# Shaping a minibinder against PA14_05290

The target is the UPF0301 protein PA14_05290 from Pseudomonas aeruginosa.

Target sequence: MKQSSPTYLKHHFLIAMPHMADPNFAQTVTYLVEHNEQGAMGLVINRPSGLNLAEVLEQLKPDALPPARCQHIDIYNGGPVQTDRGFVLHPSGLSYQSTLELGELAMSTSQDVLFAIAAGTGPEKSLISLGYAGWEAGQLEAELSDNAWLTCPADPAILFDLPAEERLSAAAARLGVNLSLLTAQAGHA

Starting binder sequence: MSKLEEGWSGLSWRELFERQAKKVIEMLKKGAPIEDIEEALDRLRSILVPAVNLEGEEELREIYEKIKNEVKKEVEERERRQ

Folding the sequences together gives this model.
Amino acid sequence: MKQSSPTYLKHHFLIAMPHMADPNFAQTVTYLVEHNEQGAMGLVINRPSGLNLAEVLEQLKPDALPPARCQHIDIYNGGPVQTDRGFVLHPSGLSYQSTLELGELAMSTSQDVLFAIAAGTGPEKSLISLGYAGWEAGQLEAELSDNAWLTCPADPAILFDLPAEERLSAAAARLGVNLSLLTAQAGHA
Amino acid sequence: MSKLEEGWSGLSWRELFERQAKKVIEMLKKGAPIEDIEEALDRLRSILVPAVNLEGEEELREIYEKIKNEVKKEVEERERRQ
């Protein structure tokens, strides 16, 4: 019988293994906001959506012209669930109308954080997402047992300081893993 | 309120659940298209997960199941009428 004392991975990255076939998660890094006996919630951190903050602000406030800098602030696809739901990950210690503290990080979900970012008075580092990933009770544990994911503690530097396309390899490197070598080493011991 | 405005509302997951549950119930009462009711129910389930997982709102599962059963009954009844 498999031991039933699961390790919960709140505040970890999920790193998709090369054989991950689900297009929602292939080649992704996901930050786990919560993981407990009731399930998990996460945000994919390496998939820019093609939208920018100016476009989101134009929809929220159509009678205002967003600052030009907002055109250079990417909006990420955080996952396939409710792609109209928004989240801002940022360093802890800043509080907005609906801020959830996550240790070294915080997650905010109200418009005030977006307006603060636009005005230059918000968090200096942020990741703005639409949509999220959800797992029901036991689901993530089963996927981990099937070797769908590598895991490591979340690193804010990877999340905030690297371009999106570098984040997957950087997270894997924290484990001493080169993902391209895993696929190239088929048949290697 | 548009979906994007709701998505940045800052409401708790419990509050979002309550609003979506009310929407599903109103759609049932007004005889909305089945496809729209089922989509609204799926959105309700999606809110339930973080409401329980992040906010500990376990009692919302029972409310969700009651609403799910009412939708199921309505779908079956409309199929019999066709």
């Amino acid at each position: 019988m498999k031991q039933s004392s699961p390790t919960y991975l709140k505040h970890h990255f999920l790193i998709a293994m090369p054989h991950m076939a689900d297009p929602n998660f292939a080649q992704t890094v996901t930050y786990l906001v919560e993981h407990n006996e009731q399930g998990a919630m996460g945000l994919v951190i390496n998939r820019p959506s093609g939208l920018n903050l100016a476009e989101v602000l134009e929809q929220l406030k159509p009678d205002a012209l967003p600052p030009a800098r907002c055109q250079h602030i990417d909006i990420y696809n955080g996952g396939p669930v409710q792609t109209d739901r928004g989240f801002v990950l940022h360093p802890s210690g800043l509080s907005y109308q609906s801020t959830l503290e996550l240790g070294e990080l915080a997650m905010s979900t109200s418009q005030d954080v977006l307006f603060a970012i636009a005005a230059g008075t918000g968090p200096e580092k942020s990741l703005i997402s639409l949509g999220y990933a959800g797992w029901e009770a036991g689901q993530l544990e089963a996927e981990l047992s099937d070797n769908a994911w590598l895991t490591c503690p979340a690193d804010p530097a990877i999340l905030f300081d690297l371009p999106a396309e570098e984040r997957l390899s950087a997270a894997a490197a924290r484990l001493g893993v080169n993902l391209s070598l895993l696929t190239a080493q088929a048949g290697h011991a | 309120m548009s979906k994007l405005e709701e998505g940045w509302s800052g409401l708790s997951w419990r509050e979002l659940f309550e609003r979506q549950a009310k929407k599903v119930i109103e759609m049932l009462k007004k005889g909305a298209p089945i496809e729209d009711i089922e989509e609204a129910l799926d959105r309700l389930r999606s809110i339930l997960v973080p409401a329980v997982n992040l906010e500990g709102e376990e009692e919302l599962r029972e409310i969700y199941e009651k609403i799910k059963n009412e939708v199921k009954k309505e779908v079956e009844e409309r199929e019999r009428r066709q």

All structures and effects described here come from computation, and none is measured in an experiment.

## The binder's N-terminal segment and the target patch around G39

The first mutant combines K3N and E58S in the binder and is predicted to bind more weakly than the start. Originally, K3 in helix 1 rests against target D84, while E58 in helix 4 only grazes target Q38. The mutant cannot be placed reliably on the target, so its contacts are unknown, and neither replacement can be singled out. The starting design remains the current lead.

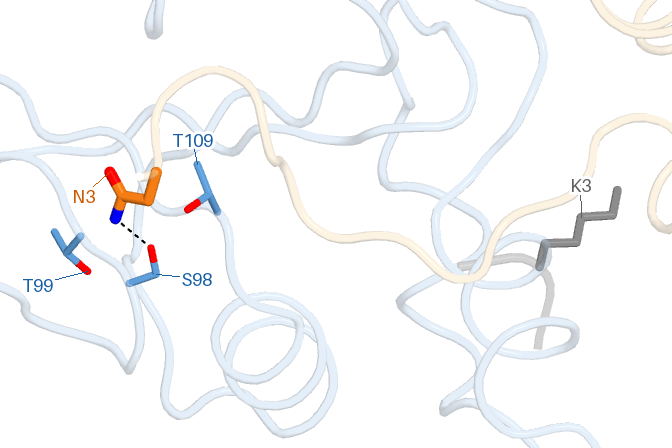
K3N is shown near target S98, T99 and T109, with the old binder overlaid on the new pose, the old side chain in gray, the new one in orange and target residues in blue. Each close-up shows one of several predicted models, with close polar atoms joined by dashes; a bond that most other predictions lack is treated as absent in the text.

With W8F and N53L together, the modelled interaction gets much stronger, and this mutant becomes the current lead. In the loop after helix 1, F8 keeps tryptophan's contacts with the hydrophobic target residues L114, I128 and L130 and its backbone hydrogen bond to target Q111, but no longer reaches target F87, V88 or T109. In helix 3, L53 gives up a backbone hydrogen bond to target N36 and lies against target Q38 as well as E34, G39 and A40. This mutant alone cannot separate the two contributions.

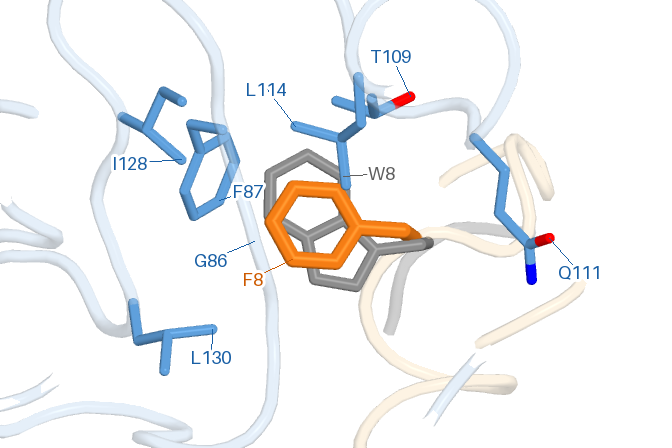
W8F is shown among target G86, F87, T109, Q111, L114, I128 and L130.

Reversing one replacement with F8W leaves predicted binding about the same. The larger ring regains target F87 and V88 without evident benefit, so either aromatic residue appears adequate. This mutant differs from the start only by N53L, which points to leucine as the main source of the earlier gain. The current lead keeps F8.

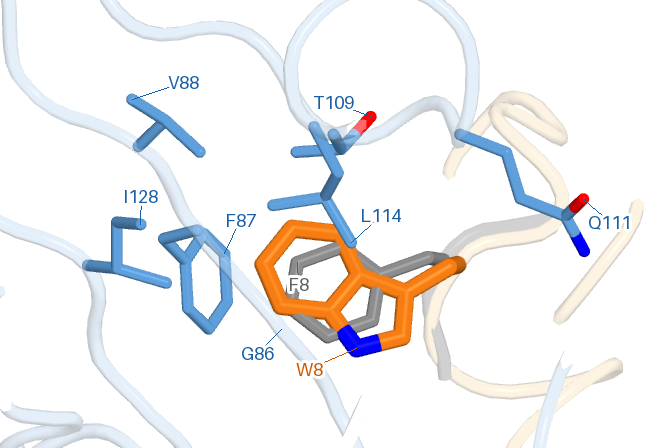
F8W is shown among target G86, F87, V88, T109, Q111, L114 and I128.

For L16E, in helix 2, the predicted effect is negative. Leucine lies against target R85, whereas glutamate hardly reaches it despite the opposite charge. The binder's loop also loses the contact between F8 and target I128 and the backbone hydrogen bond between G10 and target T109. Arginine offers an aliphatic stalk and a flat face as well as a charge, and leaving them uncovered may be costly.

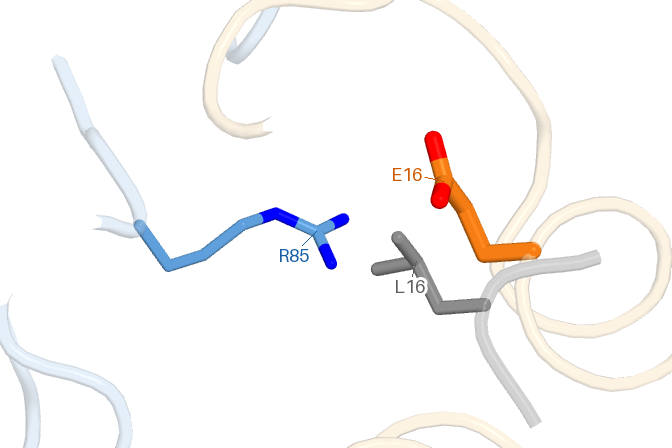
L16E is shown beside target R85.

Pairing F8W with L53V makes no appreciable difference to the modelled interaction. W8 again spreads over more of its site. V53 touches the same target residues as leucine, E34, Q38, G39 and A40, and restores the backbone hydrogen bond to target N36. Since asparagine has that bond too, nonpolar character seems the likelier advantage at binder position 53.

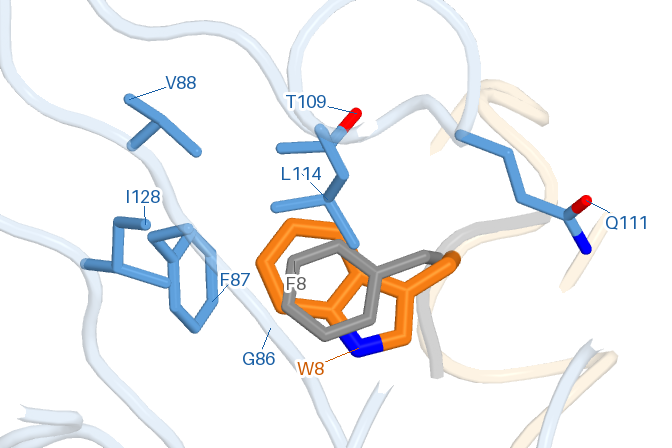
F8W, made here with L53V, is shown with target G86, F87, V88, T109, Q111, L114 and I128.

## Helix 3, the N-terminus and the binder's loop

R45K, in helix 3, is predicted to bind about as tightly as the current lead. Lysine preserves the salt bridge that arginine makes with target E136, as one positively charged side chain often can for another.

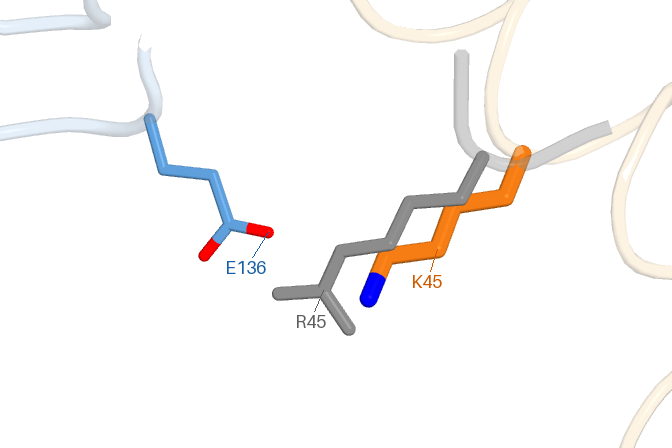
R45K is shown beside target E136.

At the N-terminus, M1W has an essentially neutral predicted effect. Methionine has no consistent partner, while tryptophan leans on target Q59. Meanwhile, binder L4 loses touch with target V56 and L130, so the added contact may simply be traded for others.

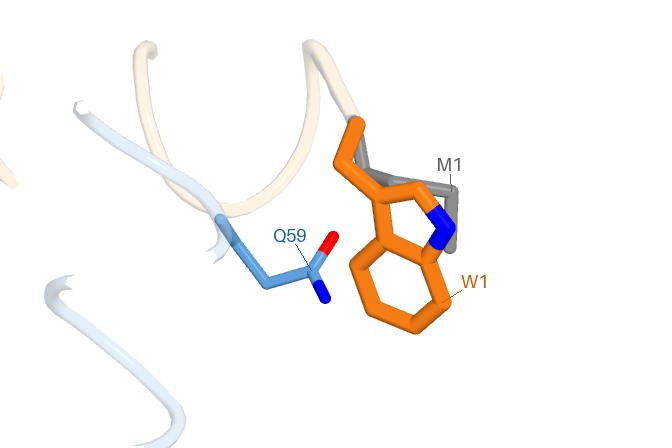
M1W is shown beside target Q59.

The loop replacement S9H is predicted to destabilize the complex. Serine only brushes target R85, Q97, T109 and S110, whereas histidine settles against R85. Binder E6 also comes near the like-charged target D84, but that happens in neutral mutants too. The contacts do not clearly explain the loss.

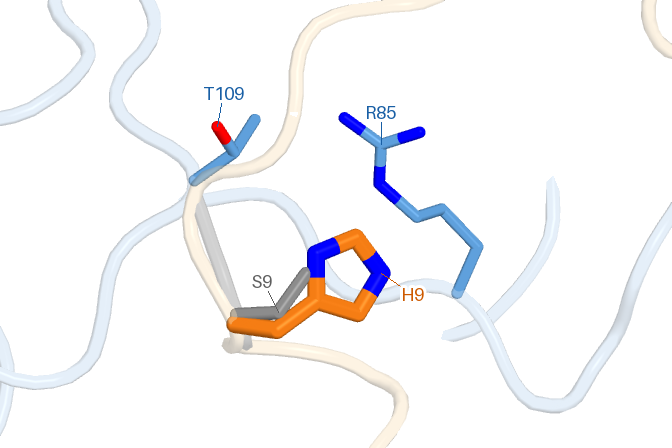
S9H is shown with target R85 and T109.

When P50N and L53Q are introduced together, the modelled interaction gets much weaker. In the current lead, P50 sits against target M41 and Y132, and L53 covers the patch around target G39. No dependable bound arrangement emerges for the mutant. Both replacements put polar amides at nonpolar positions, and burying an amide without hydrogen-bond partners is costly. That is a plausible cause, though each replacement's share is unknown.

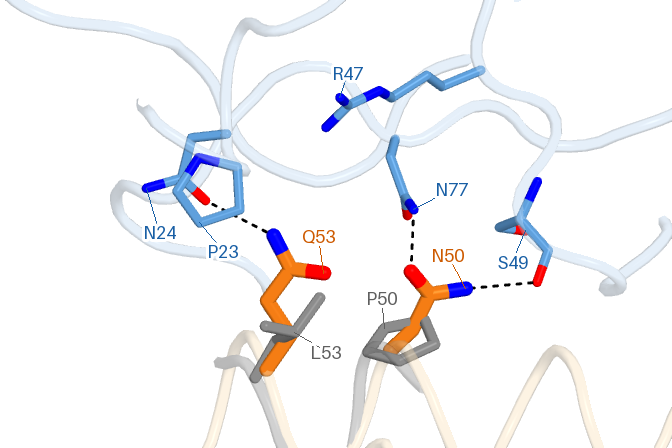
L53Q and P50N are shown near target P23, N24, R47, S49 and N77, with the old binder overlaid on the new pose.

The I47Y mutant is predicted to bind more weakly. Isoleucine, in helix 3, skims target Q82 and Y132, and tyrosine skims only Q82. Hydrogen bonds appear elsewhere, but binder L4 leaves target L130 and binder G10 loses its bond to target S98. Neutral mutants share those losses, so the cause remains uncertain.

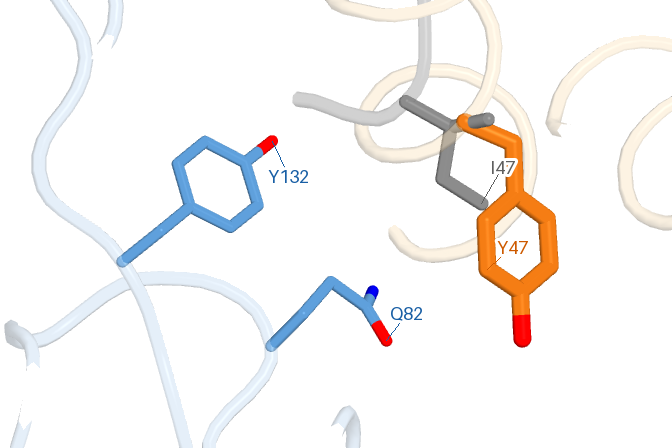
I47Y is shown with target Q82 and Y132.

Reversing a charge with R45E leaves the modelled interaction roughly unchanged. The salt bridge to target E136 gives way to two neighboring negative charges, while binder G7 and S46 gain hydrogen bonds to target R85 and Q82, respectively. Either these compensate or the bridge contributes little, as is common for ion pairs exposed to water.

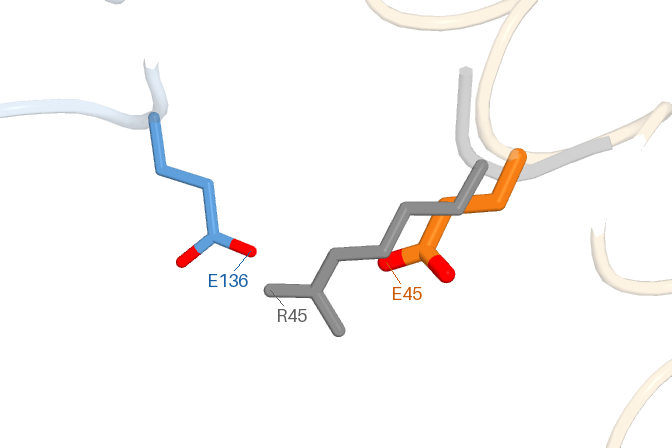
R45E is shown beside target E136.

## Around target R85 and L60

Together, E5V and L16D have little net predicted effect. In helix 1, valine takes over glutamate's contact with target L60. In helix 2, aspartate stays against target R85 and adds a salt bridge to it. An acidic residue at binder position 16 is therefore tolerated in this pairing, although the two replacements could be offsetting each other.

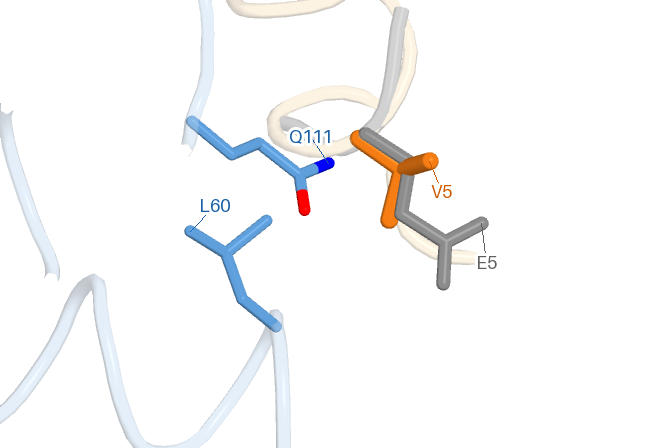
E5V is shown with target L60 and Q111.

L16F is predicted to stabilize the complex, and it joins W8F and N53L in the current lead. Like leucine, phenylalanine lies against target R85. Its ring may make a better partner, because aromatic faces can stack with arginine's charged group in a cation–π interaction. Binder W13 also gains contact with target M41, and binder R43 adds a hydrogen bond to target Q82, so some of the benefit may be indirect.

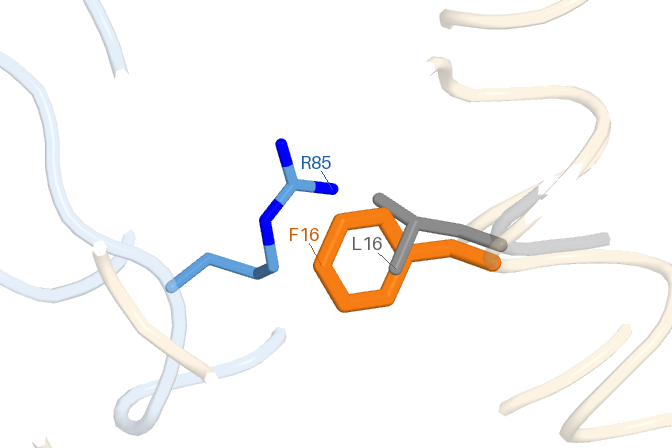
L16F is shown beside target R85.

A mutant carrying G7S and F16L is predicted to bind about as well as the current lead. S7 keeps the backbone hydrogen bond to target G86 and adds a bond to the backbone of target D84, while L16 still touches target R85. Serine may make up for the lost ring, but it is not tested alone. The current lead retains G7 and F16.

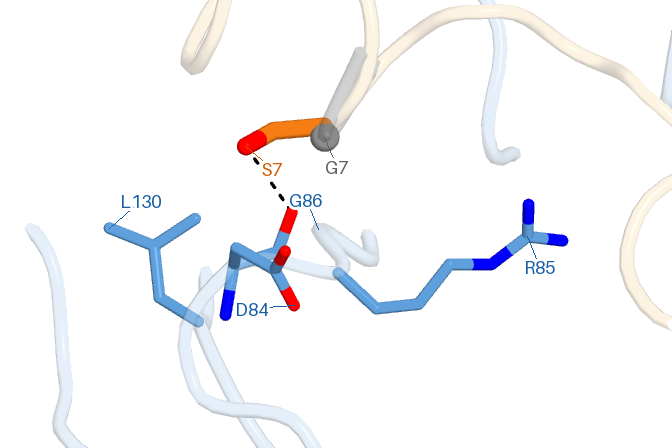
G7S is shown with target D84, R85, G86 and L130.

With L4H, in helix 1, the modelled interaction gets weaker. Leucine nestles against target V56, Q59 and L130, and histidine exchanges L130 for target L60. Farther away, binder R43 loses its hydrogen bonds to target Q82 and its salt bridge to target D84. The polar imidazole probably suits this largely hydrophobic surface less well, and it may also shift how the binder sits.

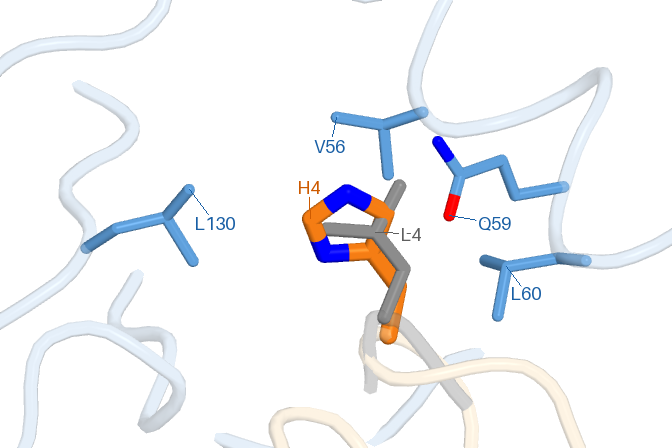
L4H is shown among target V56, Q59, L60 and L130.

## Helices 2 and 3 against the target's loops

I47Y, now made with F16 present, leaves predicted binding about level. Here isoleucine already contacts target Q82, and tyrosine adds a hydrogen bond to it while also reaching target R85. The contrast with the earlier I47Y mutant suggests that a replacement's effect depends on its surroundings, though tyrosine helps in neither setting.

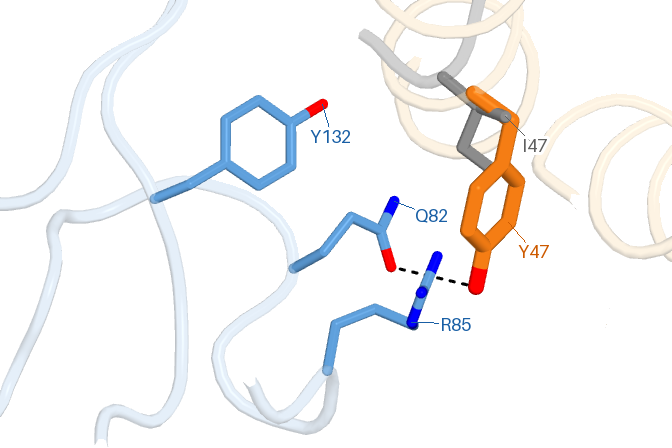
I47Y is shown with target Q82, R85 and Y132.

The P50I mutant is predicted to bind slightly more tightly and becomes the current lead. In the preceding lead, proline touches only target Y132, whereas isoleucine reaches target M41 too. Binder V49 gains contact with target E136, but binder W13 loses M41 and binder R43 loses its hydrogen bonds to target Q82. Extra hydrophobic contact may narrowly outweigh these losses, and removing a proline could also relax helix 3.

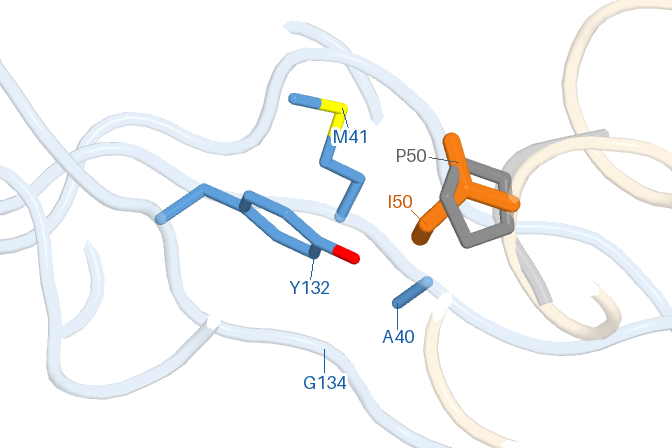
P50I is shown with target A40, M41, Y132 and G134.

Repeating R45K on this lead has no notable predicted effect. Lysine again maintains the salt bridge to target E136. Even a new salt bridge between binder K3 and target D84, along with a backbone hydrogen bond from binder E5 to target Q111, brings no evident gain.

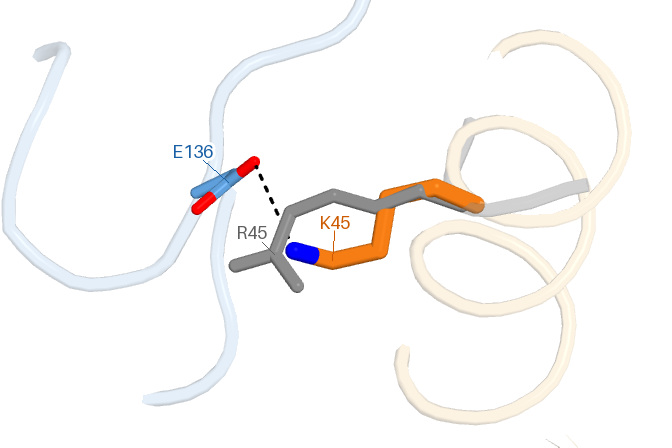
R45K is shown next to target E136.

For F16E combined with V52I, the predicted effect is negative. E16 touches target R85 and forms a salt bridge with it, while I52 keeps valine's contact with target Q38. Binder E5, F8 and L11 lose their links to target L60, I128 and R85, respectively. The replacements are not separated here, but the earlier L16E result makes glutamate the likelier cause.

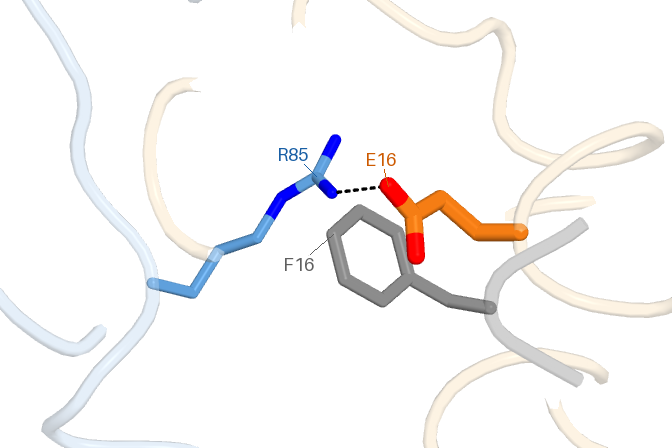
F16E is shown beside target R85.

## The whole interface

The best design carries W8F, L16F, P50I and N53L. It is predicted to bind much more tightly than the start, and its interface is modelled with confidence.

Final binder sequence: MSKLEEGFSGLSWREFFERQAKKVIEMLKKGAPIEDIEEALDRLRSILVIAVLLEGEEELREIYEKIKNEVKKEVEERERRQ

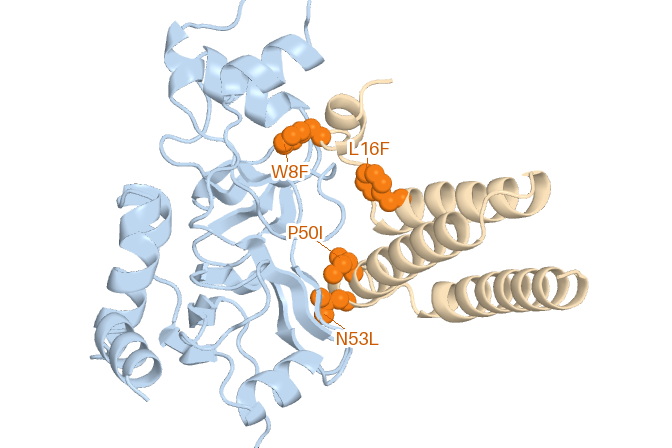
The final complex is shown with the target in pale blue, the binder in pale orange and the side chains that differ from the start as orange spheres.

The predictions favor a binder that presents nonpolar side chains to several patches of this target. The clearest preference is at binder position 53, where leucine or valine covers target E34, Q38, G39 and A40. Nearby, isoleucine at binder position 50 has a slight edge over proline against target M41 and Y132. At binder position 16, phenylalanine is the favored partner for target R85.

Near the binder's N-terminus, the models favor leucine at position 4 and accept either phenylalanine or tryptophan at position 8, facing target L114, I128 and L130. Backbone hydrogen bonds from binder positions 7, 8 and 10 appear to hold this segment in place. Binder W13 lies against target R85, F87 and Y132, although no replacement tests its importance.

The predictions argue against histidine at binder positions 4 and 9, glutamate at 16, polar amides at 50 and 53 together, and the K3N and E58S pair. Tyrosine at 47 is neutral at best, and the charge at 45 matters little. Overall, they favor well-fitted hydrophobic and aromatic contacts over additional salt bridges.